# Tuning a nanobody against SdhE

The target is SdhE, an FAD assembly factor from Sterolibacterium, and the binder is a nanobody of 122 residues. All structures and binding outcomes here are computational estimates, and none has been measured.

Target sequence: MNMNPPVLSPGRLRWHSRRALLELDLVLERFWQRQEQDGKPLDDEQAQILGELLQLEDHDLWDMLCGRQAVADPRWQALVATLAKV

Starting nanobody: QVQLQESGGGLVQAGGSLRLSCAASGRTISGFQMGWFRQAPGKEREFVAAVSSNGGSTYNADSVKGRFTISRDNAKNTVSLQMNSLKPEDTAVYYCAAQEITYKGGIYTEYWGQGTQVTVSS

A model of the two together, with the target as the first chain:
């Protein structure tokens, strides 16, 4: 069964962005700080994709960010690239 | 285990102010991200504001930015929400939430209070 998570508000996405893996937590915090400074909000597609990425286990998400694991869904590629550069 | 109890809700006229308080017990909140959420009748619970575990950063929903201020006092084991310039659309049950960051992935422990009613009349 393919269940898409609901689109969360930016604040709720940020609330769910805390991670136990320290390096990943720091990446997500830097991402949110840049979002706040840039003033350009995520569109609905970006918010949906981030919500999907946040449901991954820490090491799966981290391995994609560092290039150790291929990006599993083509829709994720742009956001994964952005997170990898923060 | 953390227990959260909200207080400070009530009836207030539009343009007025209220300060909500959340008292935590069972454990100190120093290791938790703390937040406020709200739920109006017939709507989904929505994010209002959060403060990091060390108090170093806060963030608010766009709908309350500039009007609401979250703060925490780890010594008193409390978190507060100062609500200014209240509007009828702020009417909701307000919930305090605590999120423990020690778990991996999208699996973490969250604790919720019972809620306090805020009613803003025009």
């Amino acid at each position: 069964m393919n269940m898409n998570p609901p689109v969360l508000s930016p604040g709720r996405l940020r609330w769910h962005s805390r991670r136990a893996l320290l390096e990943l937590d720091l990446v997500l915090e830097r991402f949110w700080q840049r979002q706040e400074q840039d003033g350009k909000p995520l569109d609905d597609e970006q918010a949906q994709i981030l919500g999907e990425l946040l449901q991954l286990e820490d090491h799966d998400l981290w391995d994609m960010l560092c290039g150790r694991q291929a990006v599993a869904d083509p829709r994720w590629q742009a956001l994964v690239a952005t997170l990898a550069k923060v | 285990q953390v227990q959260l109890q909200e207080s400070g809700g009530g009836l207030v006229q539009a343009g007025g102010s209220l300060r909500l308080s959340c008292a935590a017990s069972g454990r100190t909140i120093s290791g938790f991200q703390m937040g406020w959420f709200r739920q109006a009748p017939g709507k989904e619970r929505e994010f209002v504001a959060a403060v990091s575990s060390n108090g170093g950063s806060t963030y608010n929903a766009d709908s309350v930015k500039g009007r609401f201020t979250i703060s925490r006092d780890n010594a008193k084991n409390t978190v507060s929400l100062q609500m200014n310039s209240l509007k009828p659309e702020d009417t909701a049950v307000y919930y305090c939430a605590a999120q423990e960051i020690t778990y991996k992935g999208g699996i973490y422990t969250e604790y919720w209070g019972q809620g306090t009613q805020v009613t803003v009349s025009s």

Residues are numbered sequentially along each chain, without an antibody numbering scheme.

The starting design wraps around the target's helical residue Trp15. Nanobody residues Gln33 (CDR1), Phe37 (framework), Ala50 (CDR2), Ala97 and Gln99 (both CDR3) pack against it, while Gln33, Tyr59, Gln99 and Glu110 hydrogen bond to it. Nearby, the nanobody's Phe47 covers target Gly11 and Arg12, Tyr108 hydrogen bonds to target His16, and Ile101 rests on target loop residues Arg18 and Arg19.

Each variant mutates the current lead, initially this design, and is compared with it.

## Variant 1

Tyr59 to Phe in CDR2 and Ile107 to Tyr in CDR3 are together predicted to stabilize the complex, making this the current lead.

Phe59 gives up tyrosine's hydrogen bond to the target's Trp15 backbone but packs on both Arg14 and Trp15. Ile107 had no lasting contact, whereas Tyr107 lies against target Leu8, His16 and Gln55 and hydrogen bonds to the Gly51 backbone. A large ring with a polar tip plausibly suits this mixed surface, though neither mutation is tested alone.

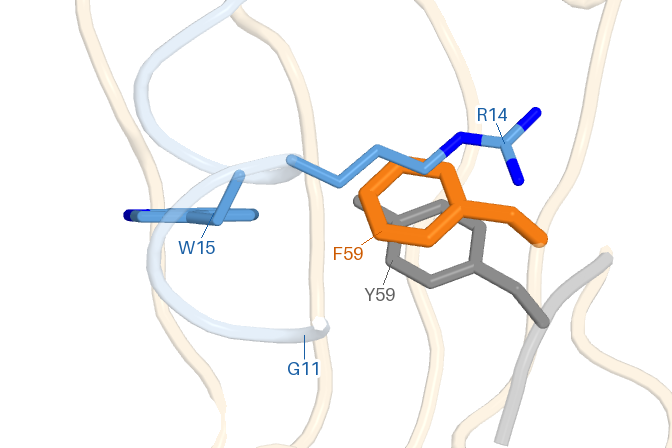
Tyr59 to Phe beside target Gly11, Arg14 and Trp15, with the old side chain gray, the new one orange and target residues blue. Here and below, any dashes link polar atoms that lie close in one sampled model; the description keeps to bonds found in a majority of the models.

## Variant 2

Changing Ser57 to Thr in CDR2 and Ile101 to Val in CDR3 is predicted to destabilize the complex, so the lead stays.

Ser57 hydrogen bonded to target Arg18, while Thr57 only grazes Arg14 and Glu29. Val101 keeps its packing on target Arg19 and Ala20 and adds Arg18. Elsewhere, Tyr107 leaves target Leu8 and Tyr103 leaves target Leu21. With gains and losses mixed, the cause is unclear.

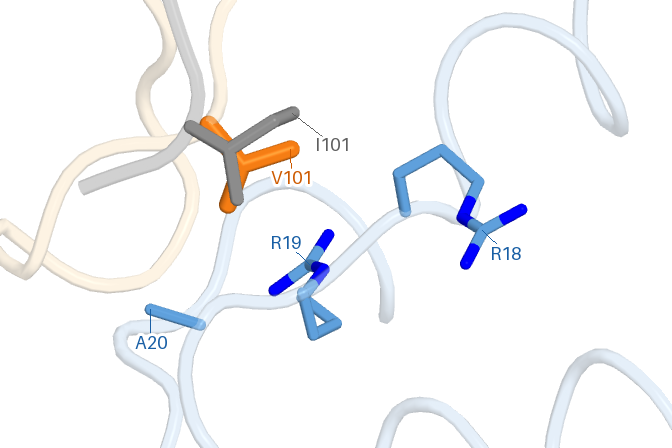
Ile101 to Val beside target Arg18, Arg19 and Ala20.

## Variant 3

This variant combines Ser57 to Thr with two CDR3 mutations, Gln99 to Leu and Tyr108 to Gly. The predicted effect is stabilizing, and all three enter the current lead.

Leu99 loses glutamine's hydrogen bond to target His16 but offers Trp15 a wholly nonpolar partner. Tyr108 no longer had a stable contact, and glycine makes none either. However, Lys104 and Gly106 gain backbone hydrogen bonds to target Asp58 and Arg19, respectively, and Glu110 forms a salt bridge with target Arg12. Glycine's flexibility may help CDR3 settle. Thr57 again loses the bond to target Arg18, evidently a tolerable cost here.

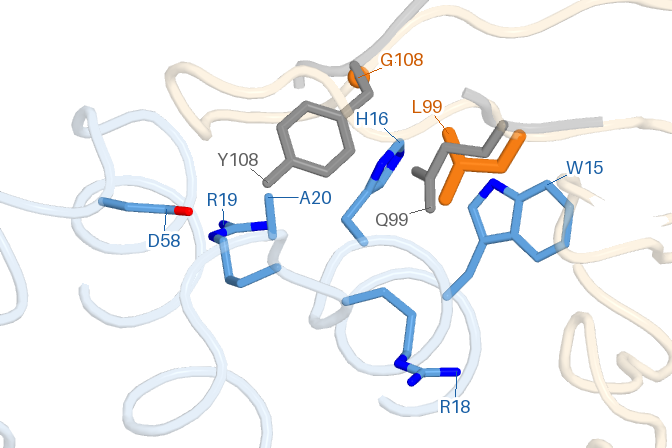
Gln99 to Leu and Tyr108 to Gly near target Trp15, His16, Arg18, Arg19, Ala20 and Asp58.

## Variant 4

Asn54 to Arg in CDR2 comes with Ile101 to Val and Tyr103 to Gln in CDR3. The trio is predicted to stabilize the complex and becomes the current lead.

Asn54 did not engage the target, but the longer, positive Arg54 forms a salt bridge with its Asp25. That pairing may outweigh repulsion from nearby target Arg18. Positions 101 and 103 keep their previous contacts, and Leu99 now also packs on target Arg18. Val101 has appeared in both a losing and a winning combination, so its own contribution is uncertain.

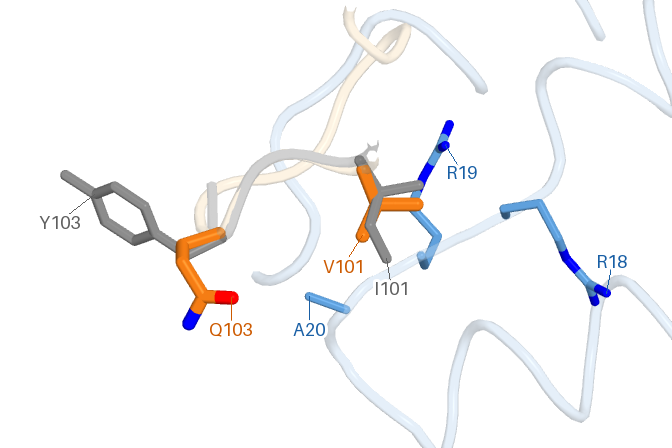
Ile101 to Val and Tyr103 to Gln near target Arg18, Arg19 and Ala20.

## Variant 5

With Gln33 to Ile in CDR1 and Glu110 to Asp in CDR3, the prediction is a strongly destabilized complex. The lead is unchanged.

Ile33 still packs on target Trp15 and Arg18, but its side chain cannot reproduce glutamine's hydrogen bond to the Trp15 backbone. Asp110 keeps its own bond to Trp15 and pairs with target Arg12. The lost Gln33 bond is a likely cost, as is the disappearance of Arg54's salt bridge to target Asp25.

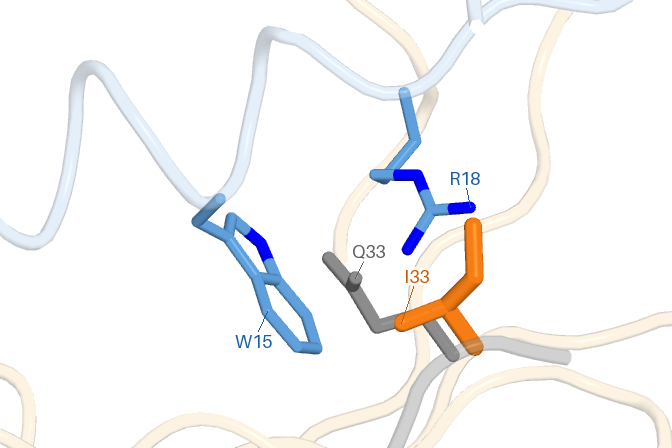
Gln33 to Ile beside target Trp15 and Arg18.

## Variant 6

Gly35 to Asp in CDR1, plus Tyr107 to Trp and Gly108 to Lys in CDR3, is predicted to destabilize the complex severely and is discarded.

No reliable binding arrangement emerges, so new contacts cannot be read. Gly35 sat at the edge of target Trp15, where aspartate might bury a charge. Tryptophan also lacks the hydroxyl of Tyr107, which bonded to target Gly51.

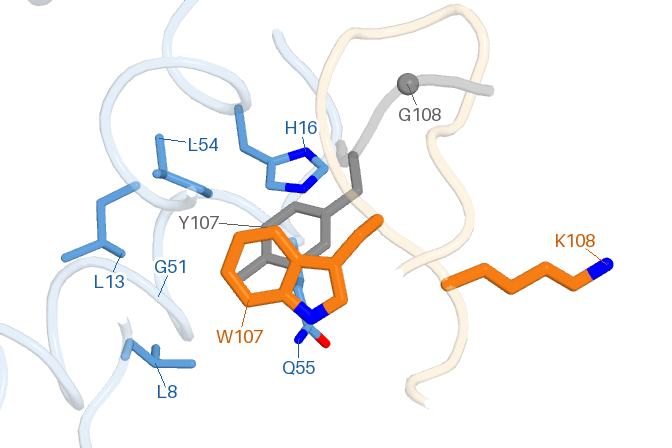
Tyr107 to Trp and Gly108 to Lys, with target Leu8, Leu13, His16, Gly51, Leu54 and Gln55.

## Variant 7

Next come Phe59 to Glu, Val101 to Asp and Glu110 to Phe. A large destabilization is predicted, and the lead holds.

The model cannot place this nanobody with confidence. Acids might seem suited to target Arg14, Arg18 and Arg19, but Phe59 and Val101 provided nonpolar packing there, which short charged groups probably replace poorly. Phenylalanine also cannot make Glu110's hydrogen bond to target Trp15.

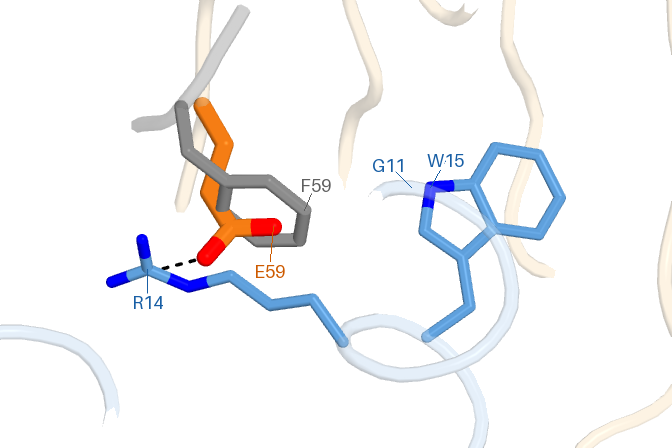
Phe59 to Glu, with target Gly11, Arg14 and Trp15.

## Variant 8

Leu99 to Val and Gln103 to Glu, both in CDR3, are predicted to destabilize the complex and are not kept.

The shorter Val99 retains target Trp15 but no longer reaches Arg18. Glu103, like glutamine, only brushes target Ala20 and Asp58, yet brings a negative charge near that aspartate. Either change could contribute.

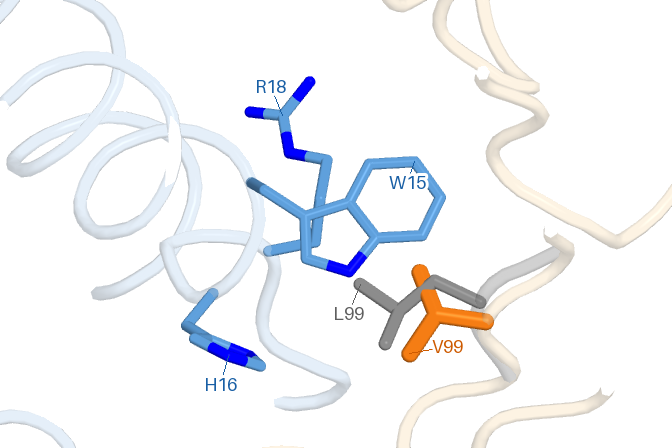
Leu99 to Val beside target Trp15, His16 and Arg18.

## Variant 9

Pairing Ala50 to Pro in CDR2 with Gly106 to Phe in CDR3 is predicted to be strongly destabilizing, leaving the lead in place.

Pro50 largely loses alanine's packing on target Trp15. Gly106 made backbone hydrogen bonds to target Arg19 and Leu56, and Phe106 loses both while merely skimming Leu54, Gln55 and Leu56. This close backbone approach may leave no room for a side chain.

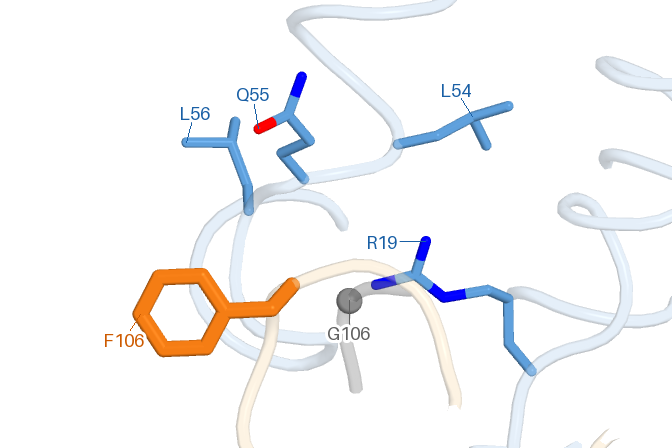
Gly106 to Phe near target Arg19, Leu54, Gln55 and Leu56.

## Variant 10

Here the mutations are Arg54 to Leu, Gly106 to Arg and Gly108 to Asp. Predicted stability falls sharply, so none is retained.

Uncharged Leu54 forfeits the salt bridge to target Asp25. Arg106 packs on target Gln55 but loses both backbone bonds, and Asp108 scarcely meets target Arg18. Tyr107 also loses target Leu8 and His16, suggesting that its flanking glycines help position it.

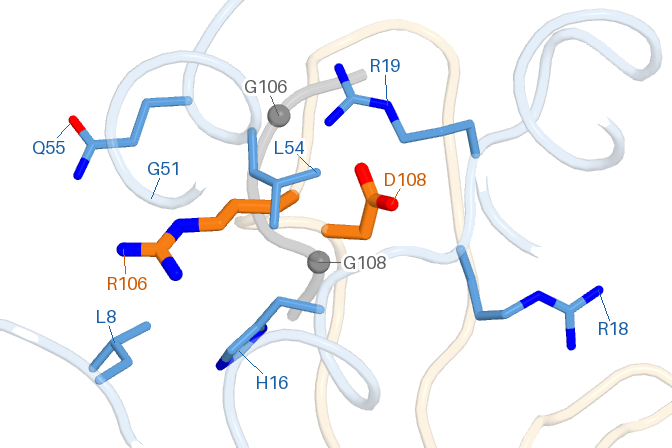
Gly106 to Arg and Gly108 to Asp near target Leu8, His16, Arg18, Arg19, Gly51, Leu54 and Gln55.

## Variant 11

Arg54 to Asn, Phe59 to Trp and, in CDR3, Ala98 to Leu give a predicted destabilization. The lead stands.

Restoring asparagine removes the salt bridge to target Asp25. Trp59 packs on target Gly11 and Arg14 and bonds to the Gly11 backbone, but leaves Trp15. Leu98, like alanine, hardly contacts Trp15. The added bulk apparently does not repay these losses.

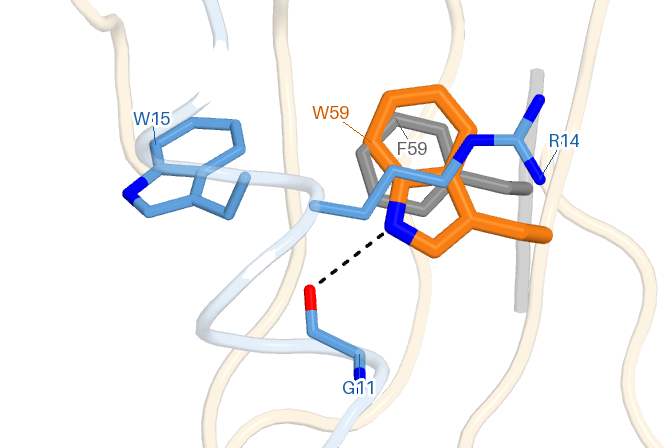
Phe59 to Trp beside target Gly11, Arg14 and Trp15.

## Variant 12

The combination of Thr57 to Asp, Phe59 to Ile and Tyr107 to Pro is predicted to destabilize the complex greatly and is dropped.

Asp57 finds no lasting partner, and Ile59 keeps target Arg14 but not Trp15. Pro107 retains only target Gln55, losing tyrosine's packing on Leu8, His16 and Leu54 and its bond to Gly51. Both aromatic rings seem to cover surface that smaller residues miss.

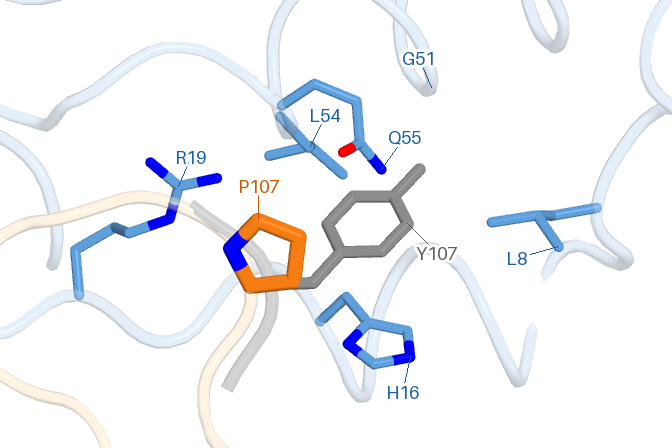
Tyr107 to Pro near target Leu8, His16, Arg19, Gly51, Leu54 and Gln55.

## Variant 13

Within CDR3, Val101 to Ile, Lys104 to Arg and Tyr107 to Lys are predicted to destabilize the complex. The current lead remains.

Ile101 matches valine's contacts, which points toward the other two mutations. Arg104 loses lysine's packing on target Glu57 and its backbone bond to Asp58, despite having the same charge. Lys107 only grazes target Gln55, leaving tyrosine's patch uncovered.

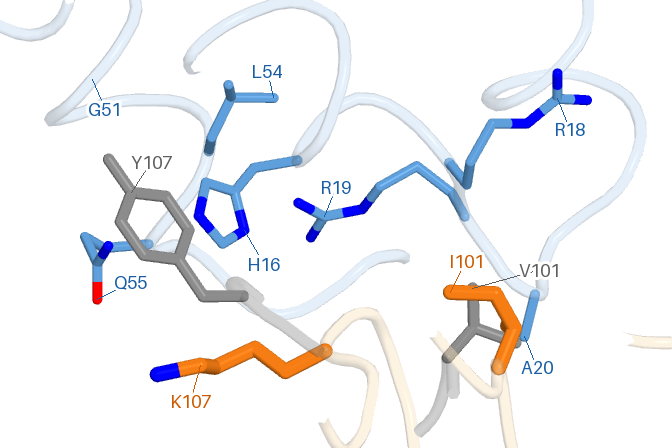
Tyr107 to Lys and Val101 to Ile near target His16, Arg18, Arg19, Ala20, Gly51, Leu54 and Gln55.

## Variant 14

For Phe59 to Gly with Ala97 to Leu, the predicted result is a less stable complex, and neither is carried forward.

Gly59 has no side chain to pack on target Arg14 and Trp15, while Leu97 contacts Trp15 as alanine did. New salt bridges, from Arg54 to target Glu29 and Lys65 to target Glu36, apparently do not compensate.

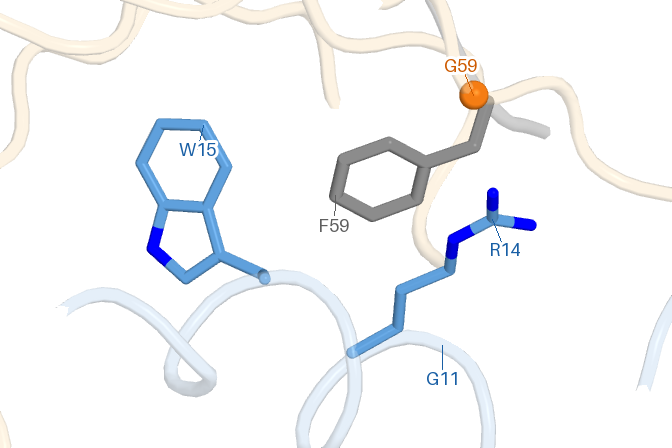
Phe59 to Gly beside target Gly11, Arg14 and Trp15.

## Variant 15

Ser52 to Phe in CDR2 joins Phe59 to Arg and Glu110 to Ser. Prediction shows a large destabilization, so the lead is kept.

Phe52 gains packing on target Arg18, and Ser110 preserves the hydrogen bond to Trp15. Arg59 forms a salt bridge with target Glu29, but leaves Trp15 and sits against the similarly charged Arg14. Phe37 and Leu99 also lose packing on target arginines, so the cost may be spread widely.

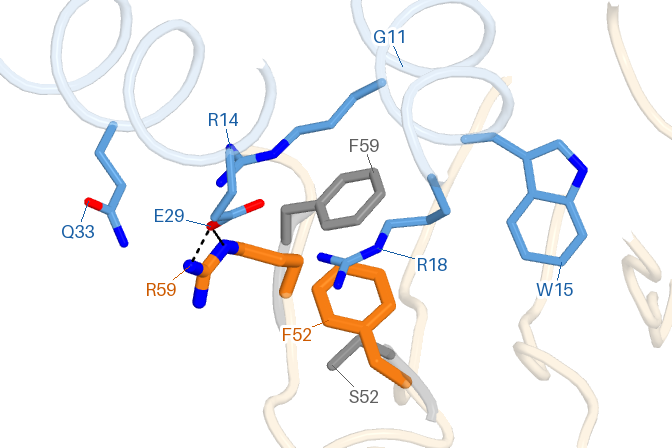
Phe59 to Arg and Ser52 to Phe near target Gly11, Arg14, Trp15, Arg18, Glu29 and Gln33.

## Variant 16

Ala97 to Pro and Gly106 to Ala, both in CDR3, are predicted to destabilize the complex and are not adopted.

Pro97 still packs on target Trp15. Ala106 touches target Gln55 but loses the backbone bonds to Arg19 and Leu56, and Lys104 lets go of target Glu57 and Asp58. Even a methyl group at position 106 appears to disturb this loop.

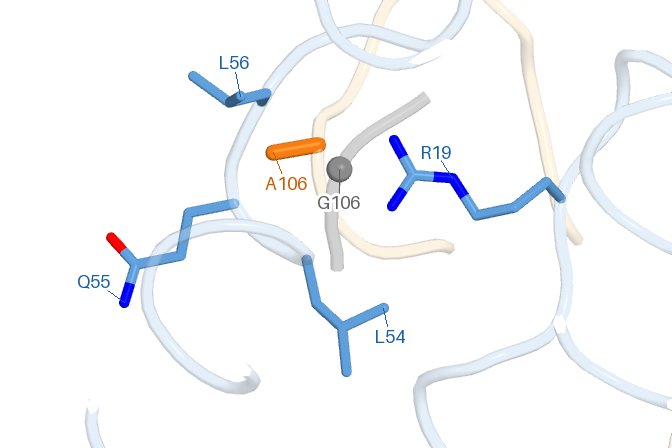
Gly106 to Ala near target Arg19, Leu54, Gln55 and Leu56.

## The resulting design

Variant 4 is the best overall, with a confidently modelled interface and a complex predicted to be far more stable than the starting one. Its mutations are Asn54 to Arg, Ser57 to Thr, Tyr59 to Phe, Gln99 to Leu, Ile101 to Val, Tyr103 to Gln, Ile107 to Tyr and Tyr108 to Gly.

Final nanobody: QVQLQESGGGLVQAGGSLRLSCAASGRTISGFQMGWFRQAPGKEREFVAAVSSRGGTTFNADSVKGRFTISRDNAKNTVSLQMNSLKPEDTAVYYCAALEVTQKGGYGTEYWGQGTQVTVSS

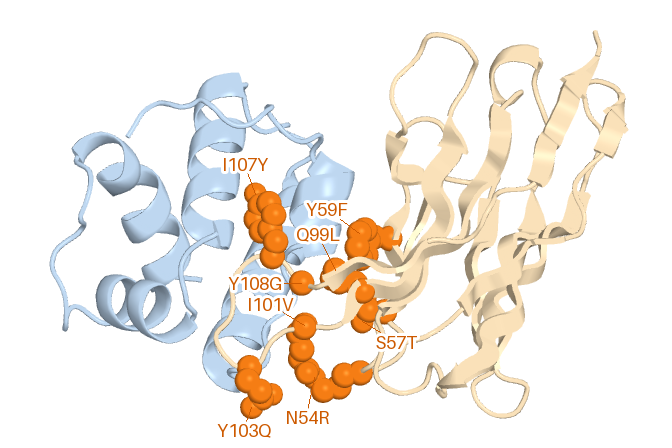
The whole final complex, with the target pale blue, the nanobody pale orange and side chains that differ from the start as orange spheres.

## What SdhE wants from a binder

Because mutations were always combined, preferences at single positions are inferences. The predictions favor enclosing target Trp15 with nonpolar side chains, namely the binder's Phe37, Phe47, Ala50, Phe59, Ala97 and Leu99, supported by hydrogen bonds from Gln33 and Glu110.

Around that core, they favor tyrosine at 107 for the patch around target Leu8, His16 and Leu54, and arginine at 54 to reach target Asp25. Valine or isoleucine at 101 fits the target's Arg18 to Ala20 loop. Lys104 and Gly106 supply backbone hydrogen bonds, perhaps helped by a flexible Gly108.

The predictions argue against any side chain at 106, replacing the rings of Phe59 or Tyr107, and adding charge beside target Trp15, even when a new salt bridge forms.